The target is 2-amino-thiazoline-4-carboxylic acid hydrolase from Alphaproteobacteria.

Target sequence: MNVLEDYMVDPRLSLLDKTRIQAQVLVPVLRALRVELGKEKADAIVKQALRDWSKQLFADVGGRVEGSARRKWAAMHTALADVTEREVKVEMRRHDKEALEFDVTHCRFAEFFRALGEPELGALLVCATDFDIVAAGGSEVSLSRDQTLMQGAPSCTFRYAFAPRS

Starting minibinder sequence: MRVSEIVEVLEEVLREEGVSHELSQKILYQVGYHQDMESLEDLAEVLRRVARMPQFTPEEKEQIRRLADVVERRGQ

The predicted pose of the binder on its target:
Amino acid sequence: MNVLEDYMVDPRLSLLDKTRIQAQVLVPVLRALRVELGKEKADAIVKQALRDWSKQLFADVGGRVEGSARRKWAAMHTALADVTEREVKVEMRRHDKEALEFDVTHCRFAEFFRALGEPELGALLVCATDFDIVAAGGSEVSLSRDQTLMQGAPSCTFRYAFAPRS
Amino acid sequence: MRVSEIVEVLEEVLREEGVSHELSQKILYQVGYHQDMESLEDLAEVLRRVARMPQFTPEEKEQIRRLADVVERRGQ
């Protein structure tokens, strides 16, 4: 069973399709808030709300997966892979017991949100969730990512590190 | 076997079987989430799980299944 089933609602939708639907509703709300409150205040409120929502979502998903932090992390990414059909292209850099490193060189999410003029919203809905997945898995897995396509960089530089097993 | 050695075998098999660069990177990416592999038998099992993922076409799934068979035979 895909642990993200309730989140996806319709198993026939890709994660990109679901994200487009989220943006369709959130963008007019965000823009209305900017008119009323100013950009800085509106964006801070939306950021806080979406960050809290995403952190809780992946904490709940991680709570449904049995096992170690690495098991939880792997299961959540496997569930995402089941729904992220052809949305990204990657170049692998390193894979051993201590590290998983790859660069994302094309991302349909970044393409969509940047064309929409809302890359910051895309970062909140999509890019930030990679850190929420790591947090839900526990302290044995960490992620650093110095740049993203969503921010306009030429790639997303994923660098996962894993604590030694004892 | 260390994970790095298992990955090196997979990279070698991908080249020998003529798998495109793009498909090779997708396969390596999905295998990357398996930090606990200890043998080529483990890798073959992982590849069979990857072959069931909906992101791959029927042709790609068949290629991945063949890769799993090749890897398993190398481990024997």

Every structure and binding effect here comes from computer predictions of the complex, not from measurement.

The first mutant makes three swaps in the binder: Q25V, L28V and T57Y. On helix 2, Q25 lies against the target's V90 and E91 and hydrogen bonds to the backbone of M92, a residue that binder L28 also touches. T57, in a loop, has no steady partner. The mutant is predicted to bind far more weakly, so the starting design remains the parent, the running best on which each mutant is built. No reliable bound arrangement emerges. Valines may be too short to reach the target strand, though the swaps can't be judged separately.

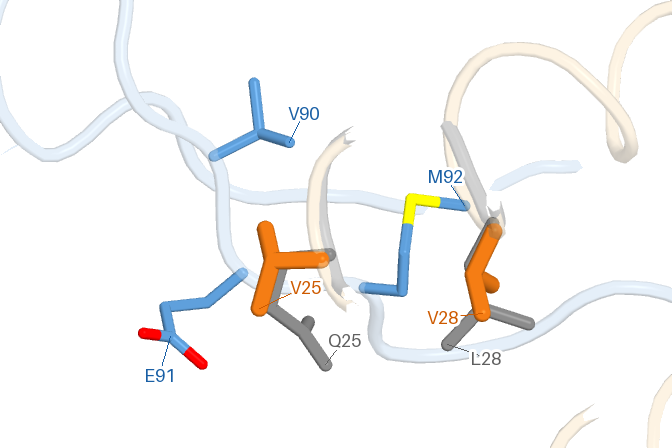
Q25V and L28V overlaid on the parent's pose near target V90, E91 and M92, with old side chains gray, new ones orange and target residues blue. Dashes in these pictures mark polar contacts in a single prediction; some don't hold up in repeat predictions, and the text doesn't count them.

P54R replaces a binder loop proline that rests against the target's D82. Predicted binding becomes far tighter, and this mutant is the new parent. The arginine hydrogen bonds to the target backbone at P11, R12 and L13, lies along V83 and E85, and forms a salt bridge with E85. Its long reach and positive tip, rich in hydrogen bond donors, seem well suited to a site offering backbone carbonyls beside an acid.

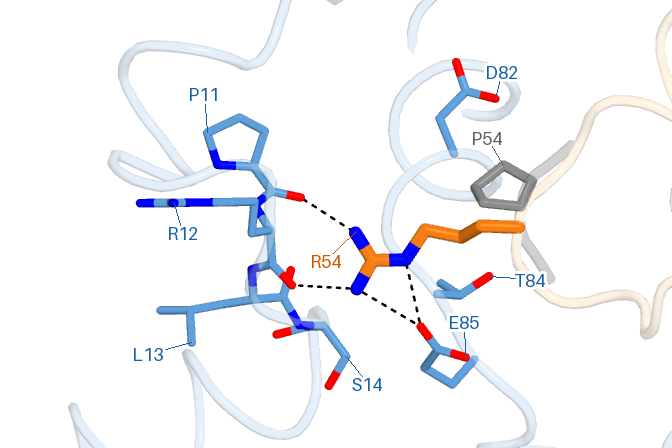
P54R with target P11, R12, L13, D82 and E85.

On the binder's helix 2, Y33R changes a tyrosine nestled against the target's W73, H77 and L100. This mutant is predicted to bind more weakly than the parent. The arginine hydrogen bonds to target H77 and touches T78, but leaves W73 and L100. A charged chain is probably a poor substitute for a ring on this largely nonpolar patch.

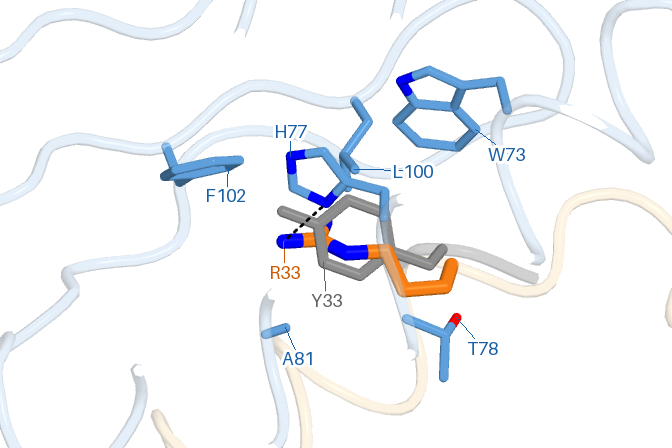
Y33R among target W73, H77, T78 and L100.

Y33F removes just the hydroxyl from the same tyrosine, beside target W73, H77 and L100. Predicted binding is about the same, and the parent keeps Y33. Phenylalanine touches the same residues, suggesting that the ring does the work and the hydroxyl adds little.

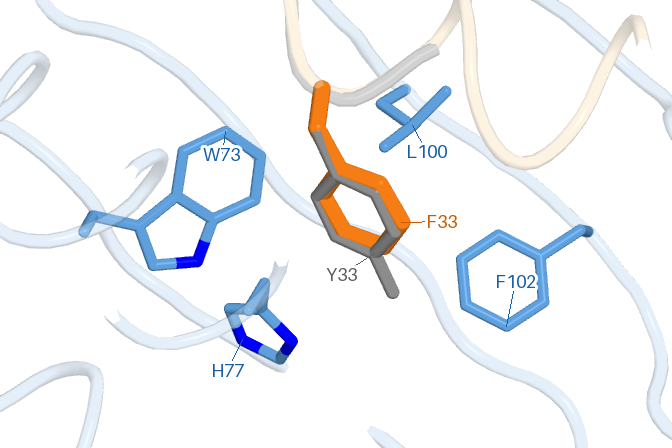
Y33F beside target W73, H77, L100 and F102.

R54K puts a different positive side chain where the binder's arginine meets target V83, E85 and the backbone from P11 to L13. The lysine version is predicted to bind more weakly. It still hydrogen bonds to target P11, and its backbone bonds to D82, but the links to R12, L13 and E85 are gone. Charge alone appears insufficient: arginine's broad guanidinium group can engage partners that lysine's compact amine may not span.

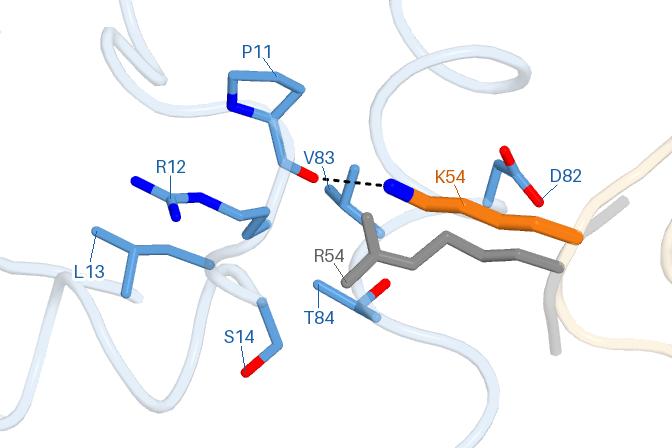
R54K with target P11, R12, L13 and D82.

The next mutant combines V3H, R49Q and R54L. Binder V3, on helix 1, sits against target H95 and D96. R49, on helix 3, only grazes target T78, while R54 holds its hydrogen bonds and salt bridge. Together, the swaps weaken predicted binding. The histidine hydrogen bonds to target H95 and touches D96 and K97, and the glutamine stays marginal. The leucine retains contact with target V83 and E85 but can't make arginine's polar bonds, a plausible cause that this combination doesn't isolate.

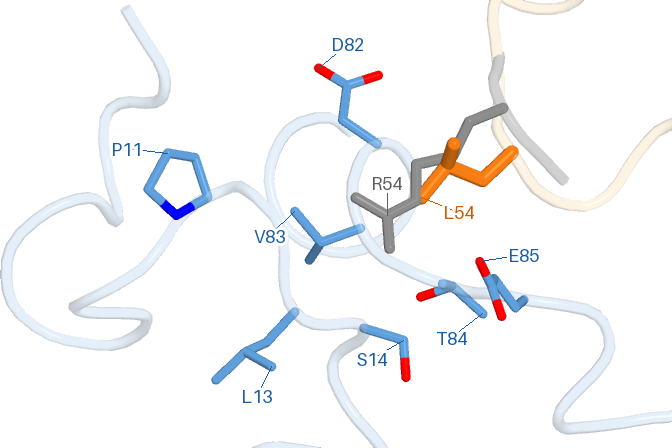
R54L near target P11, L13, V83 and E85.

Q35T shortens a binder loop glutamine that hydrogen bonds to the target's H95 and touches F162. There is little change in predicted binding, so Q35 stays. Threonine gives up the hydrogen bond, keeps target F162 and picks up W73, perhaps an even trade.

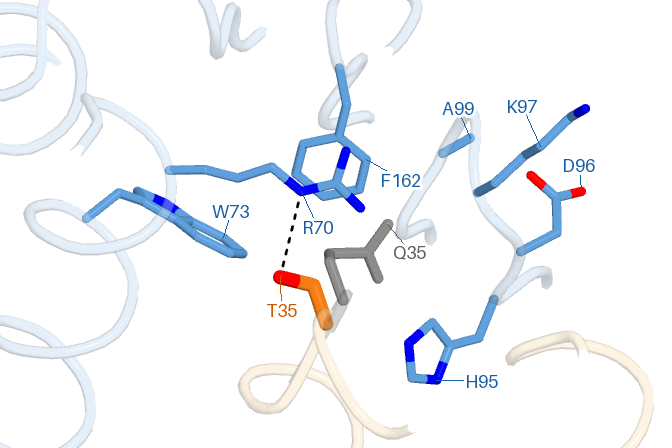
Q35T with target W73, H95 and F162.

E22K reverses the charge of a binder helix 2 residue that only brushes the target's K89. The mutant is predicted to bind far more weakly. The lysine gains a salt bridge with target E87, while binder Q25 slips off target E91, and these contacts don't explain so large a drop. One possibility is that a positive charge is unwelcome near the target's K89 and R86.

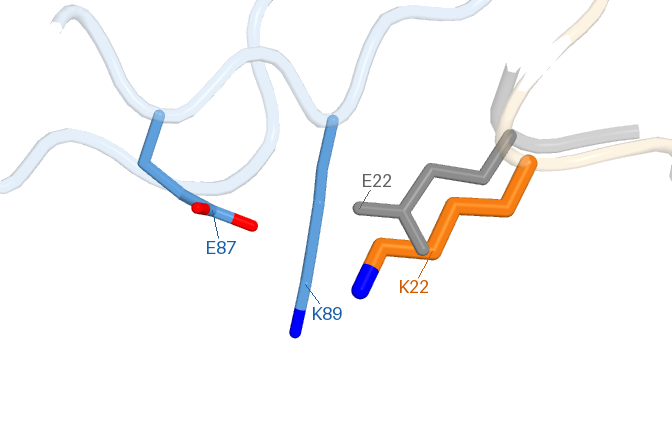
E22K near target E87 and K89.

G32P, M37E and Q55D come as a set. Binder G32, in helix 2, lightly touches target W73, H95 and L100, and loop residue M37 skims H95. Binder Q55, also in a loop, hydrogen bonds to target T84 and leans on E85. Predicted binding is much weaker, with no trustworthy placement of the binder. Proline could distort the helix, and aspartate could be repelled by target E85, but neither idea is tested alone.

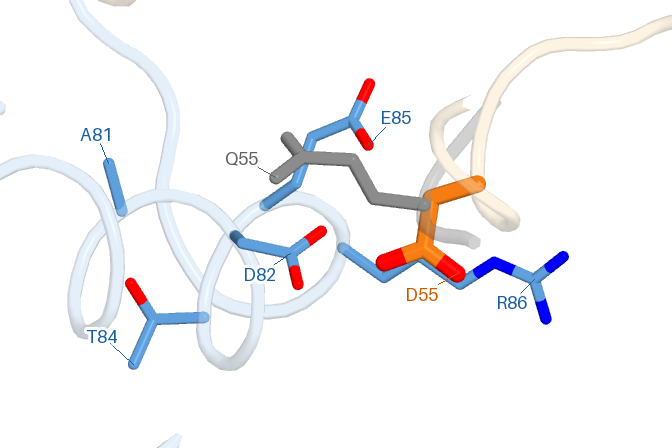
Q55D with target D82, T84, E85 and R86.

Q25M, Y29F and Y33T all lie along the binder's helix 2. Q25 hydrogen bonds to the backbone of target M92, Y29 covers target V90, M92 and F102, and Y33 meets target W73, H77 and L100. This mutant is predicted to bind far more weakly, and its position is too uncertain to read contacts from. Losing the glutamine's hydrogen bond and the ring at position 33 may loosen the helix, though Y29F could contribute too.

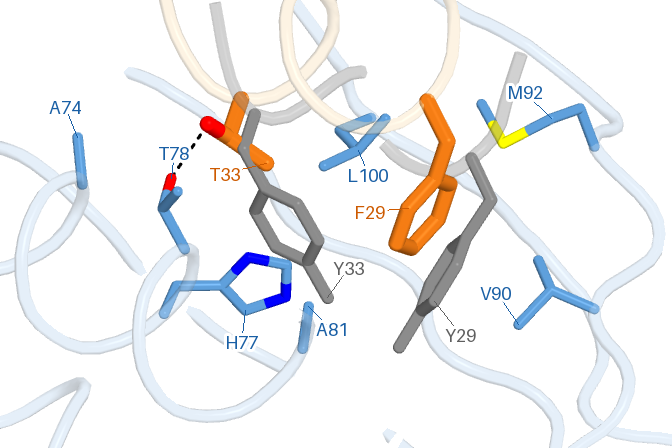
Y29F and Y33T with target H77, V90, M92 and L100.

Another mutant carries V3L, G32D and R54W. Binder V3 touches target H95 and D96, G32 sits just within reach of target W73, H95 and L100, and R54 ties the target's P11 loop to E85. The result is much weaker predicted binding, without a dependable model of the complex. Tryptophan can't reproduce arginine's salt bridge, and aspartate may crowd a spot where glycine needs no room.

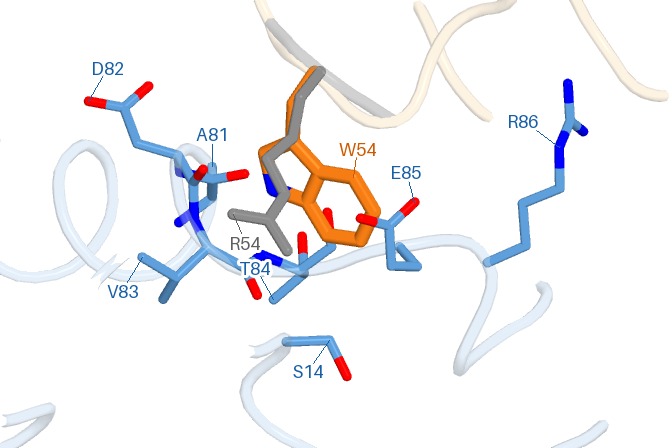
R54W overlaid on the parent's pose near target S14, D82, V83 and E85.

V3L on its own enlarges the binder valine beside target H95 and D96. This mutant is predicted to bind more tightly and becomes the parent, carrying L3 and R54. Leucine touches the same target residues, and the backbone of binder H34 gains a hydrogen bond to target H95. The longer side chain may seat the binder better here. The result also points to G32D, R54W or both as the trouble in the previous mutant.

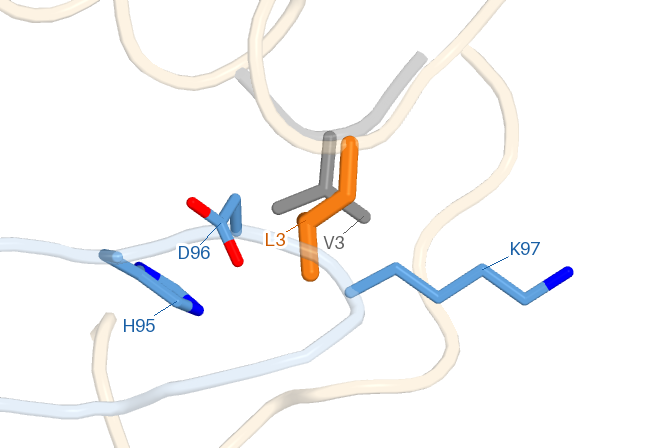
V3L beside target H95, D96 and K97.

K26Q, Y33W and Q55K arrive together. Binder K26, on helix 2, sits close to the target's similarly charged R86. Y33 occupies the patch of target W73, H77 and L100, while Q55 touches target E85 and hydrogen bonds with A81, T84 and R86. Predicted binding tightens, and all three swaps pass into the new parent.

Binder Q26 now rests on target R86 and hydrogen bonds to the backbone of V88. The tryptophan keeps the tyrosine's partners and extends to target F102 and Y160. Binder K55 loses the bond to target A81 but holds T84, E85 and R86. Relief of charge repulsion and broader aromatic contact are both plausible reasons, though no single swap can take the credit.

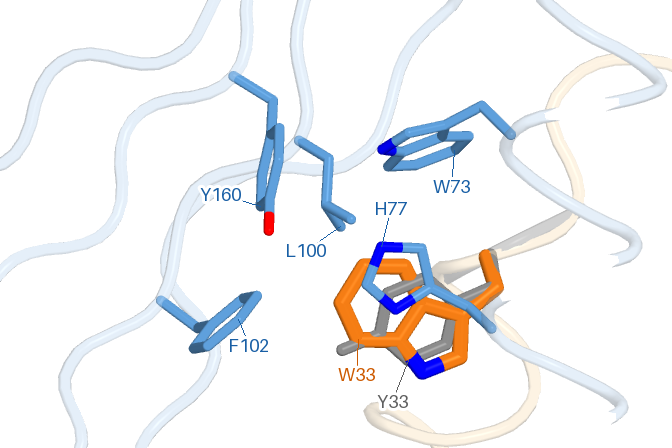
Y33W among target W73, H77, L100, F102 and Y160.

Q35Y puts a ring in place of the binder glutamine, which now touches target R70 and F162 and hydrogen bonds to H95. The mutant is predicted to bind about as tightly as the parent and isn't carried forward. Tyrosine settles against target R70, R71 and A74. As with threonine, one set of contacts seems to substitute for another.

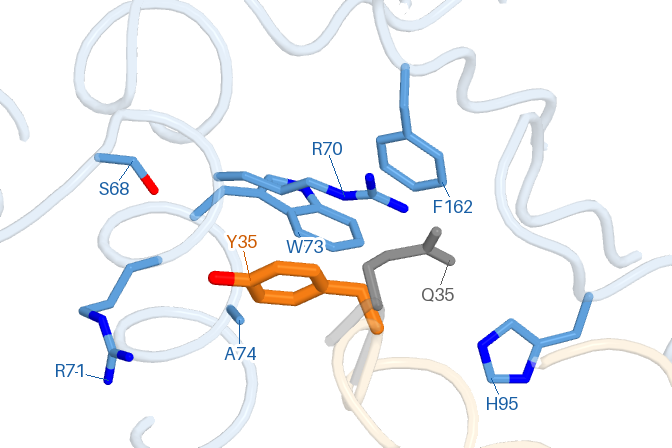
Q35Y with target R70, R71, A74, H95 and F162.

R49L removes a charge from the binder's helix 3, where the arginine has no consistent target contact. Predicted binding holds roughly steady, and the parent keeps R49. Leucine finds no lasting partner either, which probably explains the indifference.

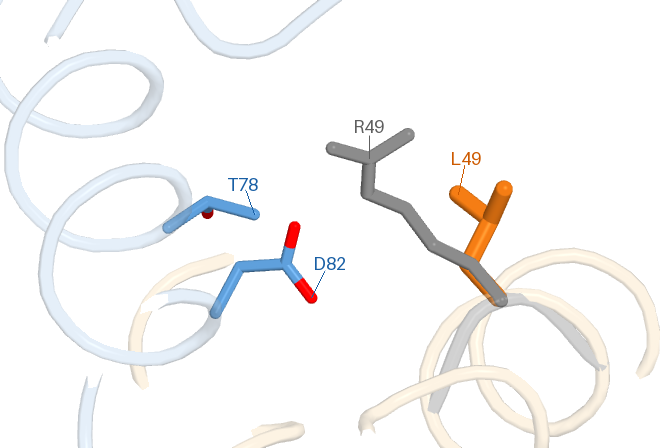
R49L near target T78 and D82.

V7F, R49W and F56L alter three separate parts of the binder. V7, on helix 1, touches target H95, R49 remains unengaged, and loop residue F56 grazes target R86. The combination is predicted to bind more weakly. The new phenylalanine keeps target H95, the leucine stays peripheral, and the tryptophan reaches target T78 and A81 and hydrogen bonds to D82. However, binder H34 and K55 lose their hydrogen bonds to target H95 and T84, respectively. The added bulk may buy new contacts by disturbing existing ones.

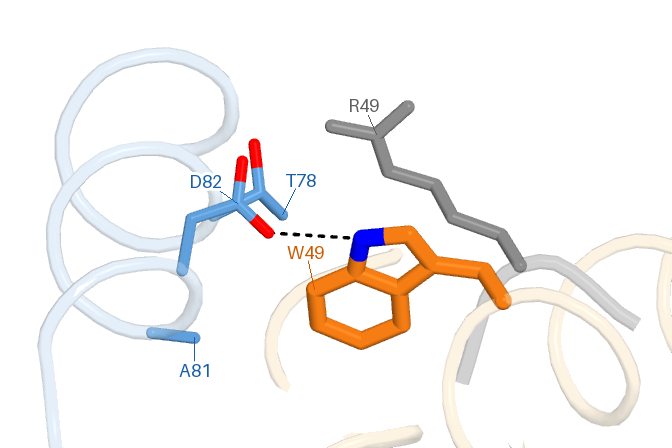
R49W with target T78, A81 and D82.

M53K places a charge at a binder loop position that rests on the target's A81. Predicted binding is essentially unchanged, so M53 remains. Lysine keeps that contact, hydrogen bonds to the backbone of target T78 and forms a salt bridge with D82. The cost of pulling these polar groups away from water may cancel the benefit.

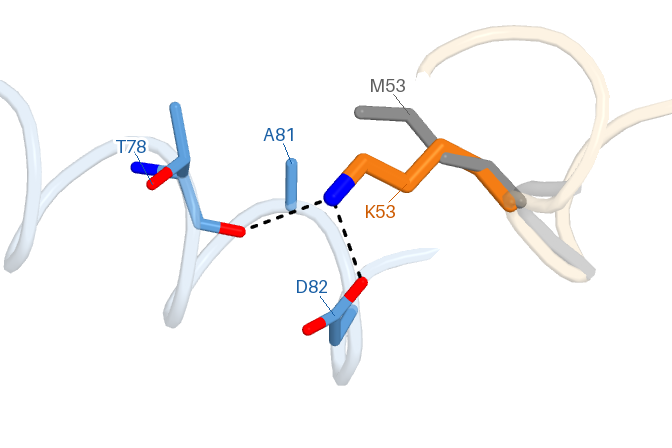
M53K beside target T78, A81 and D82.

V7A, K55R and E60R make up the next mutant. Binder V7 touches target H95, K55 engages target T84, E85 and R86, and E60, on helix 4, forms a salt bridge with target R86. The mutant is predicted to bind more weakly. Alanine still reaches target H95, but binder R55 keeps only target E85, and R60 brings a positive charge close to target R86. Binder Q26 loses its contact with that arginine too. Disruption around target R86 is a likely cause, although the swaps aren't separated.

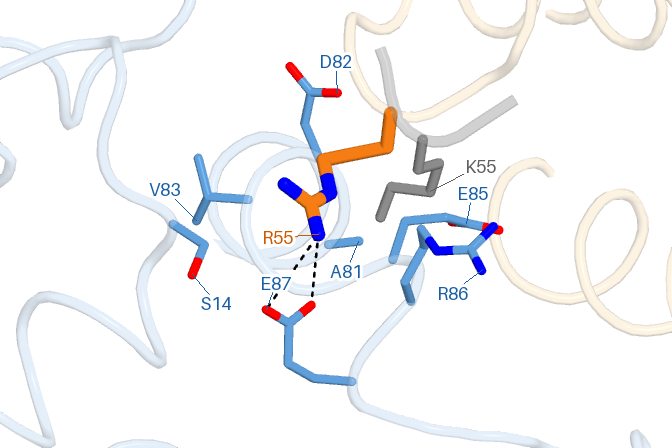
K55R with target D82, E85 and R86.

The best design overall carries V3L, K26Q, Y33W, P54R and Q55K, and it is predicted to bind far more tightly than the start, with a confidently modelled interface.

Its sequence is: MRLSEIVEVLEEVLREEGVSHELSQQILYQVGWHQDMESLEDLAEVLRRVARMRKFTPEEKEQIRRLADVVERRGQ

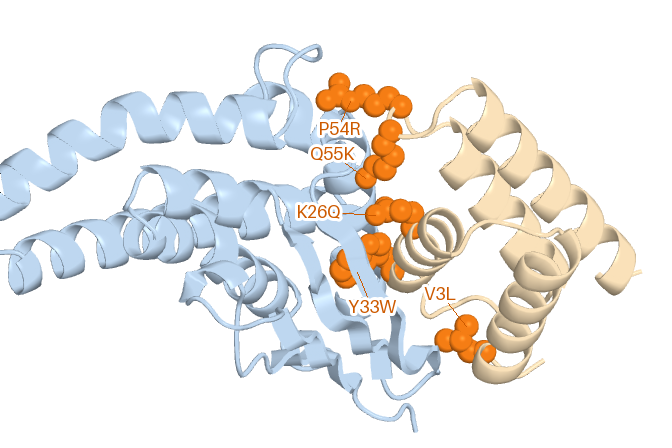
The whole final complex, with the target pale blue, the binder pale orange and side chains that differ from the start as orange spheres.

For this target, the predictions favor arginine at binder position 54, where it can join the backbone of the target's P11 loop to E85. Even lysine falls short there. They favor an aromatic ring at position 33 against target W73, H77 and L100, with tryptophan in the best combination, and leucine over valine at position 3 beside target H95 and D96. Binder Q25, L28 and Y29 line the target strand around V90 and M92, and these, along with the small G32, look worth keeping, though they are changed only in groups.

Near the target's R86, the predictions prefer glutamates at binder positions 22 and 60, both of which form salt bridges with it in the best design, and a neutral glutamine at 26. They argue against positive charge at these positions, most directly at 22, the only one changed alone. Binder positions 35, 49 and 53 tolerate the single swaps tried, but extra contacts there bring no predicted gain, and bulk that disturbs established hydrogen bonds seems best avoided.